# An antibody Fv against the enamine deaminase RidA

The starting design is an antibody Fv modelled against a largely helical face of RidA, an enamine deaminase from unclassified Deltaproteobacteria. All structures and outcomes here are computed, and none comes from an assay.

Target sequence: MAKKDVLKPAKVWNTQHLSFSQGIAVKGGSSLIFVAGQAAFDKDGKVVGKGDIALQTRVTFDNIKAVLGSGGASLEDVVRITVYLTDIRHMPAMQRVRAEYFSGNYPASTGVQVSCLAHEDLLVEIDAIAVI

Starting design: VH: QVQLQQSDAELVKPGASVKISCKASGYDFTYYPMHWVKQKPEQGLEWIGYIFLHLDKIKYNEKFKGKATLTADKSSSTAYMQLNSLTSEDSAVYFCKMPDLYYWGQGTTLTVSS VL: DIVMTQSQKFMSTSLGNRVSVTCKASQNIMGILAWFQQKPGQSPKTLIYSALLRHSGVPDRFTGSGSGTDFTLTINNVQSEDLAEYFCQQELQPPETFGGGTKLEIK

Backbone model:
């Protein structure tokens, strides 16, 4: 079983109260799971939550959970995510939802603004890497 | 047109319990957490906790653990807060709020009087 | 717990003026902050969310600014209906604490 340790460097600002970690060290483990960028698509490929960053982020994490589940993993196994937003001002709402989906020992994270995503109504897309 | 409609004001005796309701409409009730807030006259606002049916989560401010119990009914889109072992310190206005869409209920005044 | 501090409990101003209400967090909250207006006997109304974004129907004269630990609600061209108490709240982590409030009076 993979052992995951949250890195807590003294010389880098402390993010323990935020919903991401500065780094995750992984020791052992036998499998890597790479989750393709997920977005607010329902099972029929329709965008849900138009204009609603909180709902879109929740659907995105629900889709990540589903992909992980098919590989025998859960959100607790995620060590890294990358967050793509169409508007950086949505970062606070994304982070708030992220805090709902993880229960401490948060993944390492990058969040950036991009010009657009694959569908004009998408506000957020997130990929993930998990280790089991 | 998100609306949060709370139950009517309550006058109760010390030691009793009360259950305050918050009926939501205009959005998918289970997909958003419902938060509860206490406000006493001349005092600030205190966050009590939230219930989030989609993630099967309930979170409490430690100050209110044992005092407040949060539940919800998906079929009626109604959140509930039960307050136990009431004292005069529980006399306040209680609000439900829906922070993701940033709406507040109208408030429910609770008066605990001997 | 993250402590939210509004150092000015009362502010007085005249119609048409610009006023700024400040809010400080005890640690970085990454802009996960909302501003509320509460008039006597009423429930709070959301003015600003995510530190910078106006809620639906809020006049342009209300603006939010700041990041990290220091946040400001600015009211331009103060109107008589702005007589109210103003609160900030961090929404990053439970307990989702509020500032103590700032009462705005109009001369």
């Amino acid at each position: 079983m993979a052992k995951k340790d949250v890195l807590k460097p003294a010389k880098v600002w402390n993010t323990q109260h935020l919903s991401f970690s500065q780094g995750i060290a992984v020791k052992g483990g036998s499998s890597l799971i790479f989750v393709a960028g997920q977005a607010a698509f329902d099972k029929d490929g329709k965008v849900v939550g138009k204009g609603d960053i909180a709902l879109q982020t929740r659907v995105t994490f629900d889709n990540i959970k589903a992909v992980l589940g098919s590989g025998g993993a859960s959100l607790e196994d995620v060590v890294r995510i990358t967050v793509y937003l169409t508007d950086i001002r949505h970062m606070p709402a994304m982070q708030r939802v992220r805090a709902e989906y993880f229960s401490g020992n948060y993944p390492a994270s990058t969040g950036v603004q991009v010009s657009c995503l694959a569908h004009e109504d998408l506000l957020v897309e997130i990929d993930a890497i998990a280790v089991i | 047109q998100v609306q949060l409609q709370q139950s009517d004001a309550e006058l109760v005796k010390p030691g009793a319990s009360v259950k305050i309701s918050c009926k939501a409409s205009g959005y998918d009730f289970t997909y958003y957490p419902m938060h509860w807030v206490k406000q006493k006259p001349e005092q600030g606002l205190e966050w009590i906790g939230y219930i989030f049916l989609h993630l099967d989560k309930i979170k409490y401010n430690e100050k209110f653990k044992g005092k407040a119990t949060l539940t919800a009914d998906k079929s009626s889109s109604t959140a509930y807060m039960q307050l136990n072992s009431l004292t005069s310190e529980d006399s306040a206005v209680y609000f439900c709020k829906m922070p993701d869409l940033y709406y507040w209920g109208q408030g429910t005044t609770l008066t605990v009087s001997s | 717990d993250i402590v939210m501090t509004q150092s000015q409990k009362f502010m007085s101003t005249s119609l048409g003026n610009r006023v700024s209400v400040t809010c400080k967090a005890s640690q970085n909250i990454m802009g996960i902050l909302a501003w509320f207006q509460q008039k006597p006997g009423q429930s709070p109304k959301t003015l600003i969310y995510s530190a910078l974004l106006r809620h639906s129907g809020v006049p342009d004269r209300f603006t939010g600014s700041g990041s990290g630990t220091d946040f400001t609600l600015t009211i331009n061209n103060v109107q008589s209906e702005d007589l109210a108490e103003y609160f900030c709240q961090q929404e990053l982590q439970p307990p989702e604490t509020f500032g103590g409030g700032t009462k705005l009076e109009i001369k």

Numbering is sequential along each chain. Heavy-chain Y31 and H54 hydrogen-bond to target D62, heavy-chain F52 and L55 lie against target E100, and heavy-chain D100 forms salt bridges with target R58 and R96. The light chain covers target W13, H17 and L18 and the helical stretch from R89 to R96.

Each trial mutates the reference, meaning the best design so far.

## The heavy-chain loops and the light-chain edge

Trial 1. What do heavy-chain D100A and L101Y do alongside light-chain N28V?

Prediction: The design ranks worse. Alanine gives up the salt bridges to target R58 and R96, while valine loses a backbone hydrogen bond to target H17 and only grazes W13. The tyrosine hydrogen-bonds to the backbone of target G51 and rests on D52, apparently without making up for those losses.

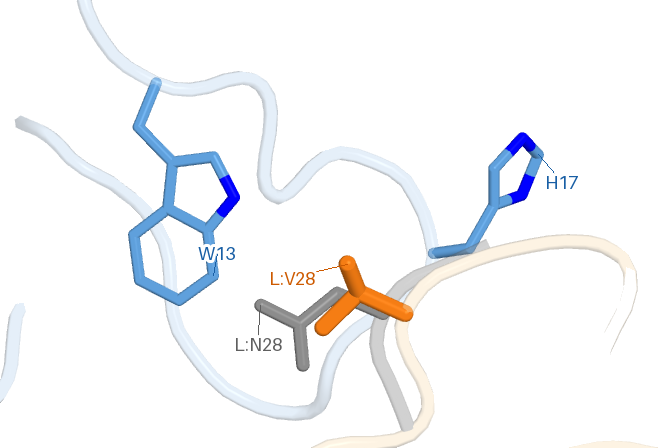
Light-chain N28V near target W13 and H17, with the old side chain gray, the new one orange and target residues blue. Here and below, any dashes link polar atoms that lie close in one sampled model; the text goes by what most predictions agree on, which may be fewer bonds.

Trial 2. How does heavy-chain Y31E fare?

Prediction: It is strongly disfavored by the calculation. Tyrosine lies against target L55 and V59, hydrogen-bonds to D62 and makes a backbone hydrogen bond to R58. Glutamate keeps none of this and brings a negative charge near D62, probably adding repulsion to lost packing.

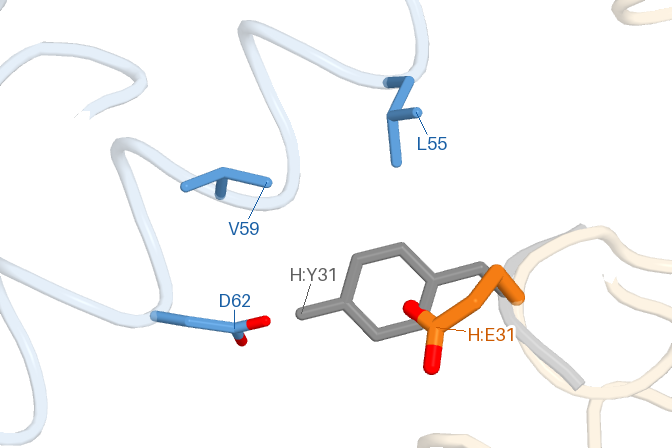
Heavy-chain Y31E with target L55, V59 and D62.

Trial 3. What follows from heavy-chain H35W, F52K and L55M?

Prediction: The combination ranks far worse, and the starting design remains the reference. Beforehand, heavy-chain F52 contacts target R58 and E100, heavy-chain L55 contacts target E100 and Y101, and heavy-chain H35 has no stable partner. The mutant cannot be placed reliably, so contacts cannot identify the cause.

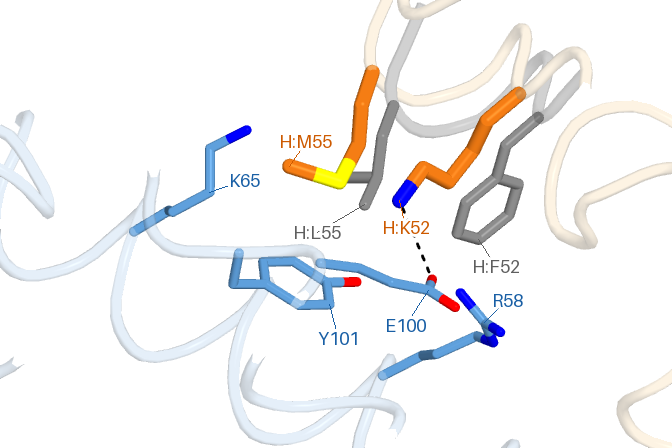
Heavy-chain F52K and L55M with target R58, K65, E100 and Y101.

## The light chain around target H17 and R96

Trial 4. What is the effect of light-chain Q27I?

Prediction: Predicted affinity increases, and Q27I enters the reference. Both side chains rest against target H17, so the contacts do not explain the gain. Isoleucine may offer the histidine ring a better nonpolar surface.

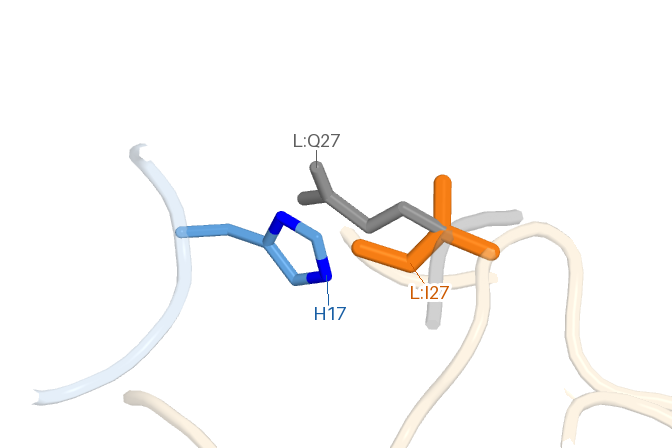
Light-chain Q27I with target H17.

Trial 5. How do light-chain N28Y, E91D and L92D work together?

Prediction: The modelled interface deteriorates. Tyrosine preserves the contacts with target W13 and H17, and light-chain D91 retains the reference's salt bridge to target R96. Light-chain D92 loses leucine's packing against target H17 and L18. Nearby, light-chain M30 leaves target W13, while light-chain Q93 picks up H17. No single mutation can be blamed.

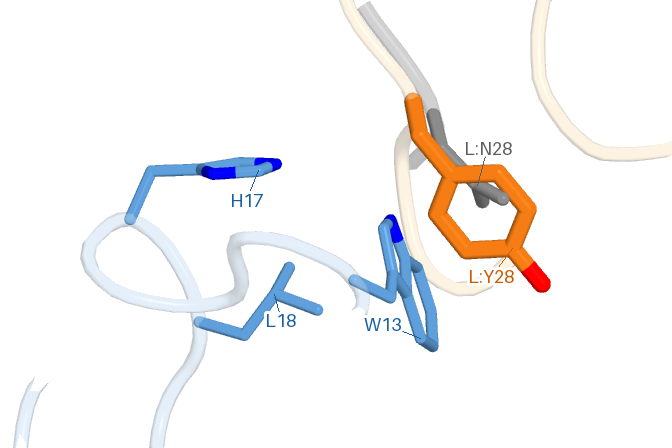
Light-chain N28Y with target W13, H17 and L18.

## Along the target's helices

Trial 6. What does heavy-chain L55W do?

Prediction: Predicted affinity decreases sharply. Tryptophan keeps leucine's contact with target Y101 but not with E100, and heavy-chain K57 loses its hydrogen bond to the E100 backbone. The bulky ring may disturb how this loop sits.

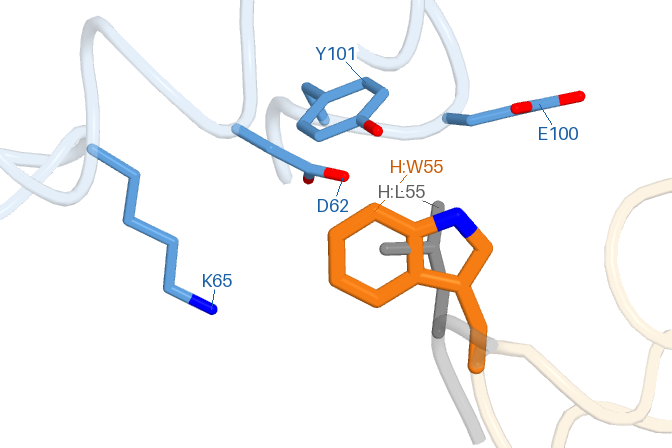
Heavy-chain L55W with target D62, K65, E100 and Y101.

Trial 7. How does heavy-chain D100S compare with the reference?

Prediction: It is computed to be unfavorable. Aspartate touches target A54 and forms a salt bridge with R58, whereas serine offers only a hydrogen bond to R58. The charge pair seems worth more than relief from the nearby negative charge of target E100.

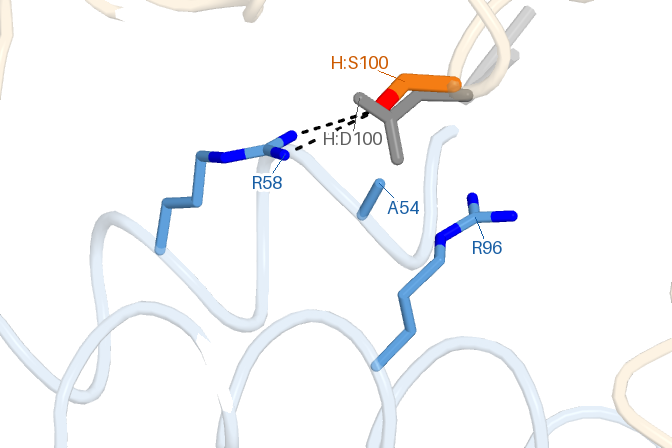
Heavy-chain D100S with target A54, R58 and R96.

Trial 8. What happens with heavy-chain Y31S plus light-chain L53F and L92E?

Prediction: The modelled interface deteriorates markedly. The light-chain replacements keep their target partners, R89 for phenylalanine and H17 and L18 for glutamate. Serine loses tyrosine's packing against target L55 and its hydrogen bonds to R58 and D62, and other heavy-chain contacts with target D52 and E100 disappear. Given trial 2, losing the tyrosine is a plausible cause, though it is not isolated here.

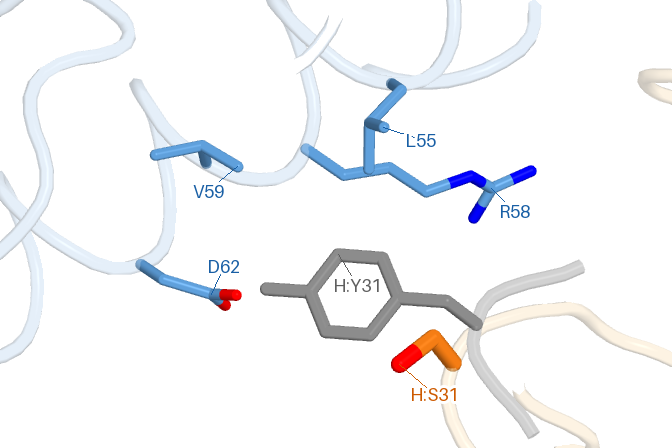
Heavy-chain Y31S with target L55, R58, V59 and D62.

Trial 9. What comes of heavy-chain P33Y with light-chain L53D and E96Y?

Prediction: The set is heavily disfavored by the calculation. In the reference, the proline skims target R58 and E100, the leucine lies against target R89, and the glutamate just reaches target R96. The mutant has no dependable modelled position, leaving the reason open.

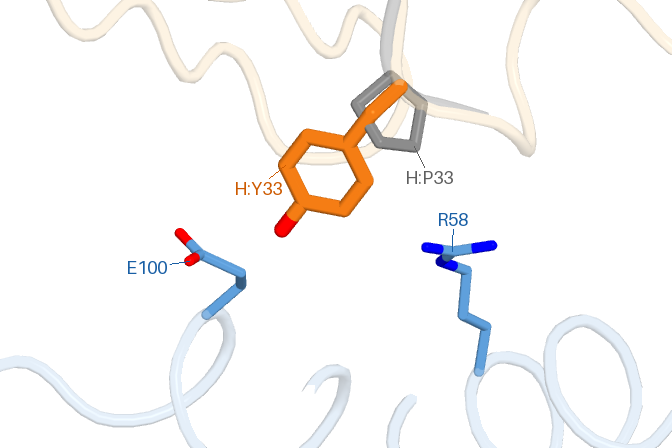
Heavy-chain P33Y with target R58 and E100.

Trial 10. How does the interface respond to light-chain E91W?

Prediction: The mutant ranks worse. Tryptophan still lies against target R96 but cannot form glutamate's salt bridge, suggesting that charge serves this spot better than bulk.

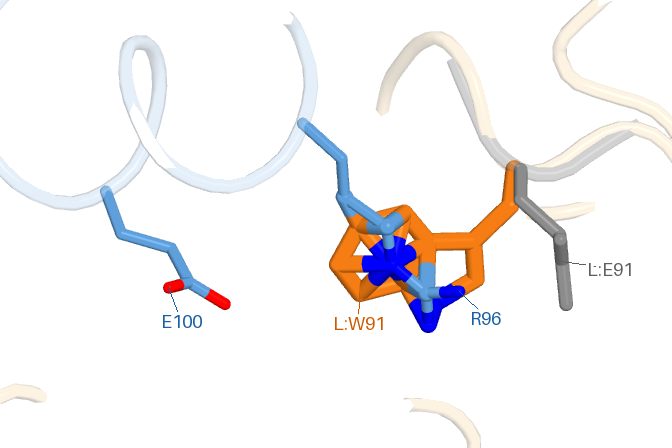
Light-chain E91W with target R96 and E100.

Trial 11. What does light-chain I32V do?

Prediction: The ranking is essentially unchanged, and the reference keeps isoleucine. Valine maintains contact with target P92 and trades Q95 for R96. Either branched nonpolar side chain appears to fit.

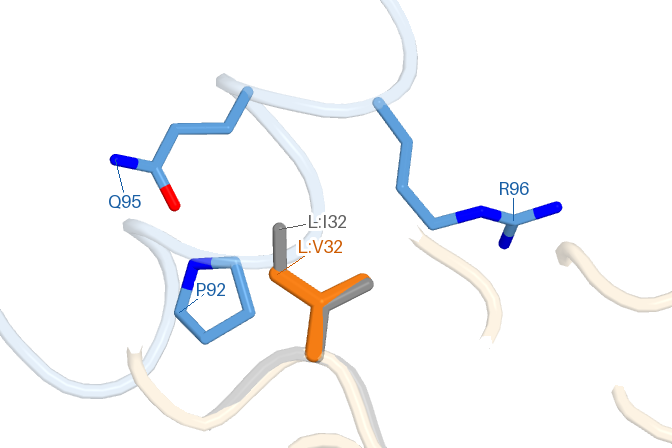
Light-chain I32V with target P92, Q95 and R96.

Trial 12. What is the effect of heavy-chain D100L?

Prediction: Predicted affinity decreases. Leucine touches target A54, A93 and R96 but forfeits the salt bridge to R58, while heavy-chain P99 and light-chain E91 lose packing against target R96. As with serine, the missing charge is the likely cost.

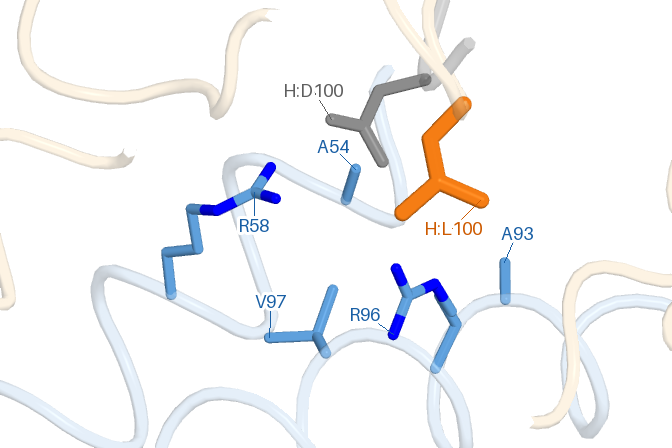
Heavy-chain D100L with target A54, R58, A93, R96 and V97.

## The target loop at H17 and L18

Trial 13. How does light-chain L92A fare?

Prediction: It is computed to be favorable and joins the reference. Alanine only brushes target H17 and L18, where leucine sits closely, and heavy-chain P99 loses packing against target R96. Light-chain Q93 now meets target H17, perhaps because the smaller neighbor lets the loop settle. That contact also appears in trial 5, so it does not guarantee a gain.

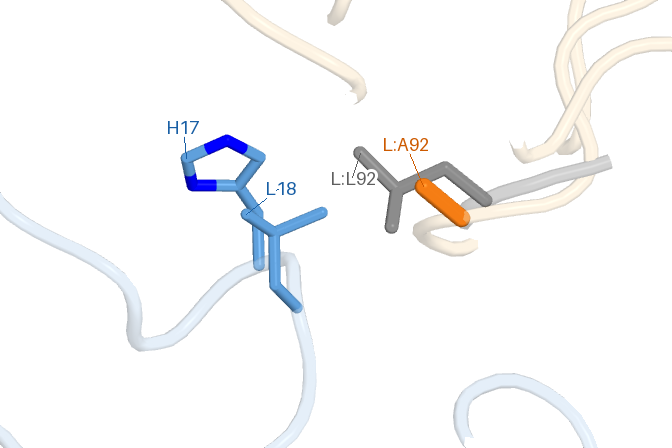
Light-chain L92A with target H17 and L18.

Trial 14. What does the reversal, light-chain I27Q, do?

Prediction: It ranks worse, so isoleucine stays. Glutamine now makes only glancing contact with target H17, supporting the idea that isoleucine suits this ring better.

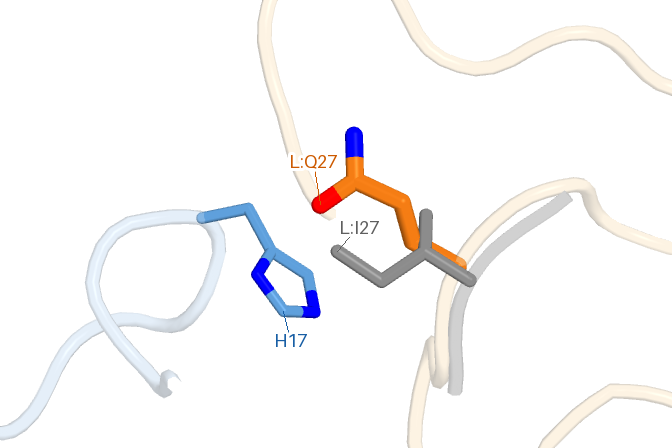
Light-chain I27Q with target H17.

## The target helix from P92 to Y101

Trial 15. What follows from heavy-chain L55M and P99W with light-chain Q93S?

Prediction: The modelled interface improves, and all three mutations carry forward. Where proline scarcely reaches target R96, tryptophan lies against A54, A93, R96 and V97. Methionine keeps target Y101 but loses E100, and serine preserves contact with target H17.

Elsewhere, heavy-chain H35 gains a hydrogen bond to target R96, and heavy-chain Y31 and Y32 gain packing against target D62 and R58, respectively. Some contacts go, including the hydrogen bond from heavy-chain Y32 to target D52. Tryptophan covering a largely nonpolar patch could explain the gain, but it is never tested alone.

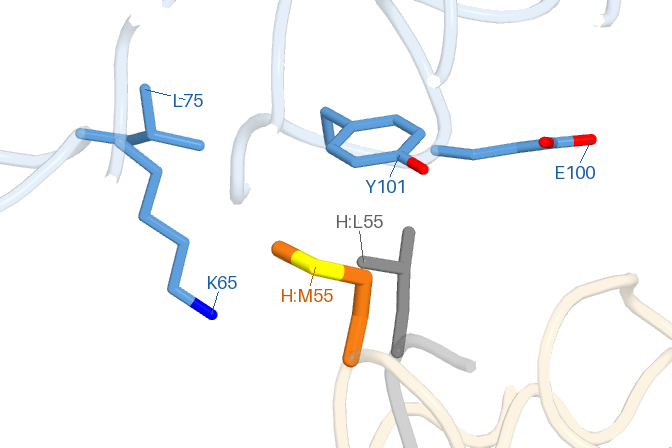
Heavy-chain L55M with target K65, L75, E100 and Y101.

Trial 16. What happens with heavy-chain F52W plus light-chain G31I and I32F?

Prediction: The combination is computed to be strongly unfavorable and is not kept. Tryptophan retains target E100 and Y101, light-chain I31 sits closer against target P92 than glycine does, and light-chain F32 exchanges target R96 for M91. Heavy-chain H35 loses its hydrogen bond to target R96, and heavy-chain Y31 and H54 lose packing against target D62 and Y101, respectively. The combined bulk may shift the Fv.

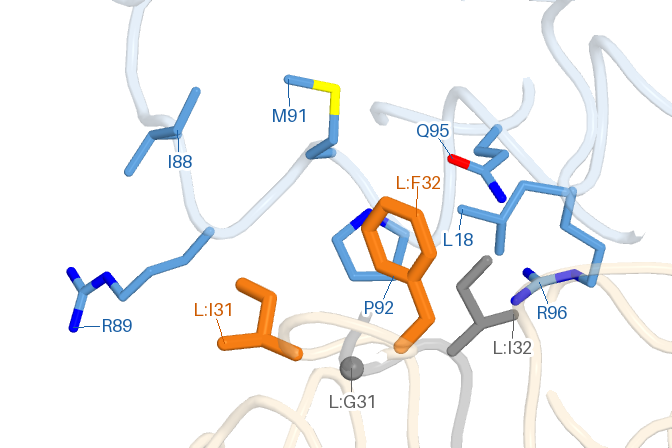
Light-chain I32F and G31I with target residues including M91, P92, Q95 and R96.

## The whole interface

The best design comes from trial 15 and carries heavy-chain L55M and P99W with light-chain Q27I, L92A and Q93S. It ranks far better than the start, and its interface is predicted with confidence.

Final design: VH: QVQLQQSDAELVKPGASVKISCKASGYDFTYYPMHWVKQKPEQGLEWIGYIFLHMDKIKYNEKFKGKATLTADKSSSTAYMQLNSLTSEDSAVYFCKMWDLYYWGQGTTLTVSS VL: DIVMTQSQKFMSTSLGNRVSVTCKASINIMGILAWFQQKPGQSPKTLIYSALLRHSGVPDRFTGSGSGTDFTLTINNVQSEDLAEYFCQQEASPPETFGGGTKLEIK

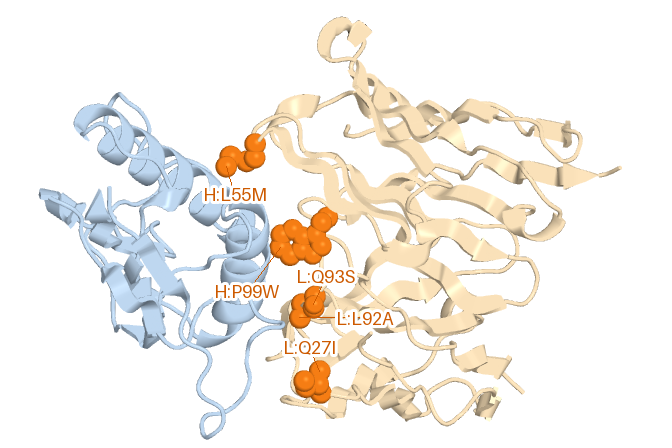
The final complex, with the target pale blue, the binder pale orange and side chains that differ from the start as orange spheres.

On the heavy chain, the predictions favor tyrosine at 31 to pack and hydrogen-bond around target R58 and D62, and aspartate at 100 to pair with R58. Heavy-chain W99 over target A54, A93 and V97 and heavy-chain M55 against target Y101 are favored as a set with light-chain S93.

On the light chain, they favor isoleucine at 27 against target H17, a small alanine at 92, glutamate at 91 beside target R96, and isoleucine or valine at 32 against target P92.

They argue against an acid at heavy-chain 31, uncharged replacements at heavy-chain 100, tryptophan at heavy-chain 55 or light-chain 91, and enlarging heavy-chain 52 and light-chain 31 and 32 together.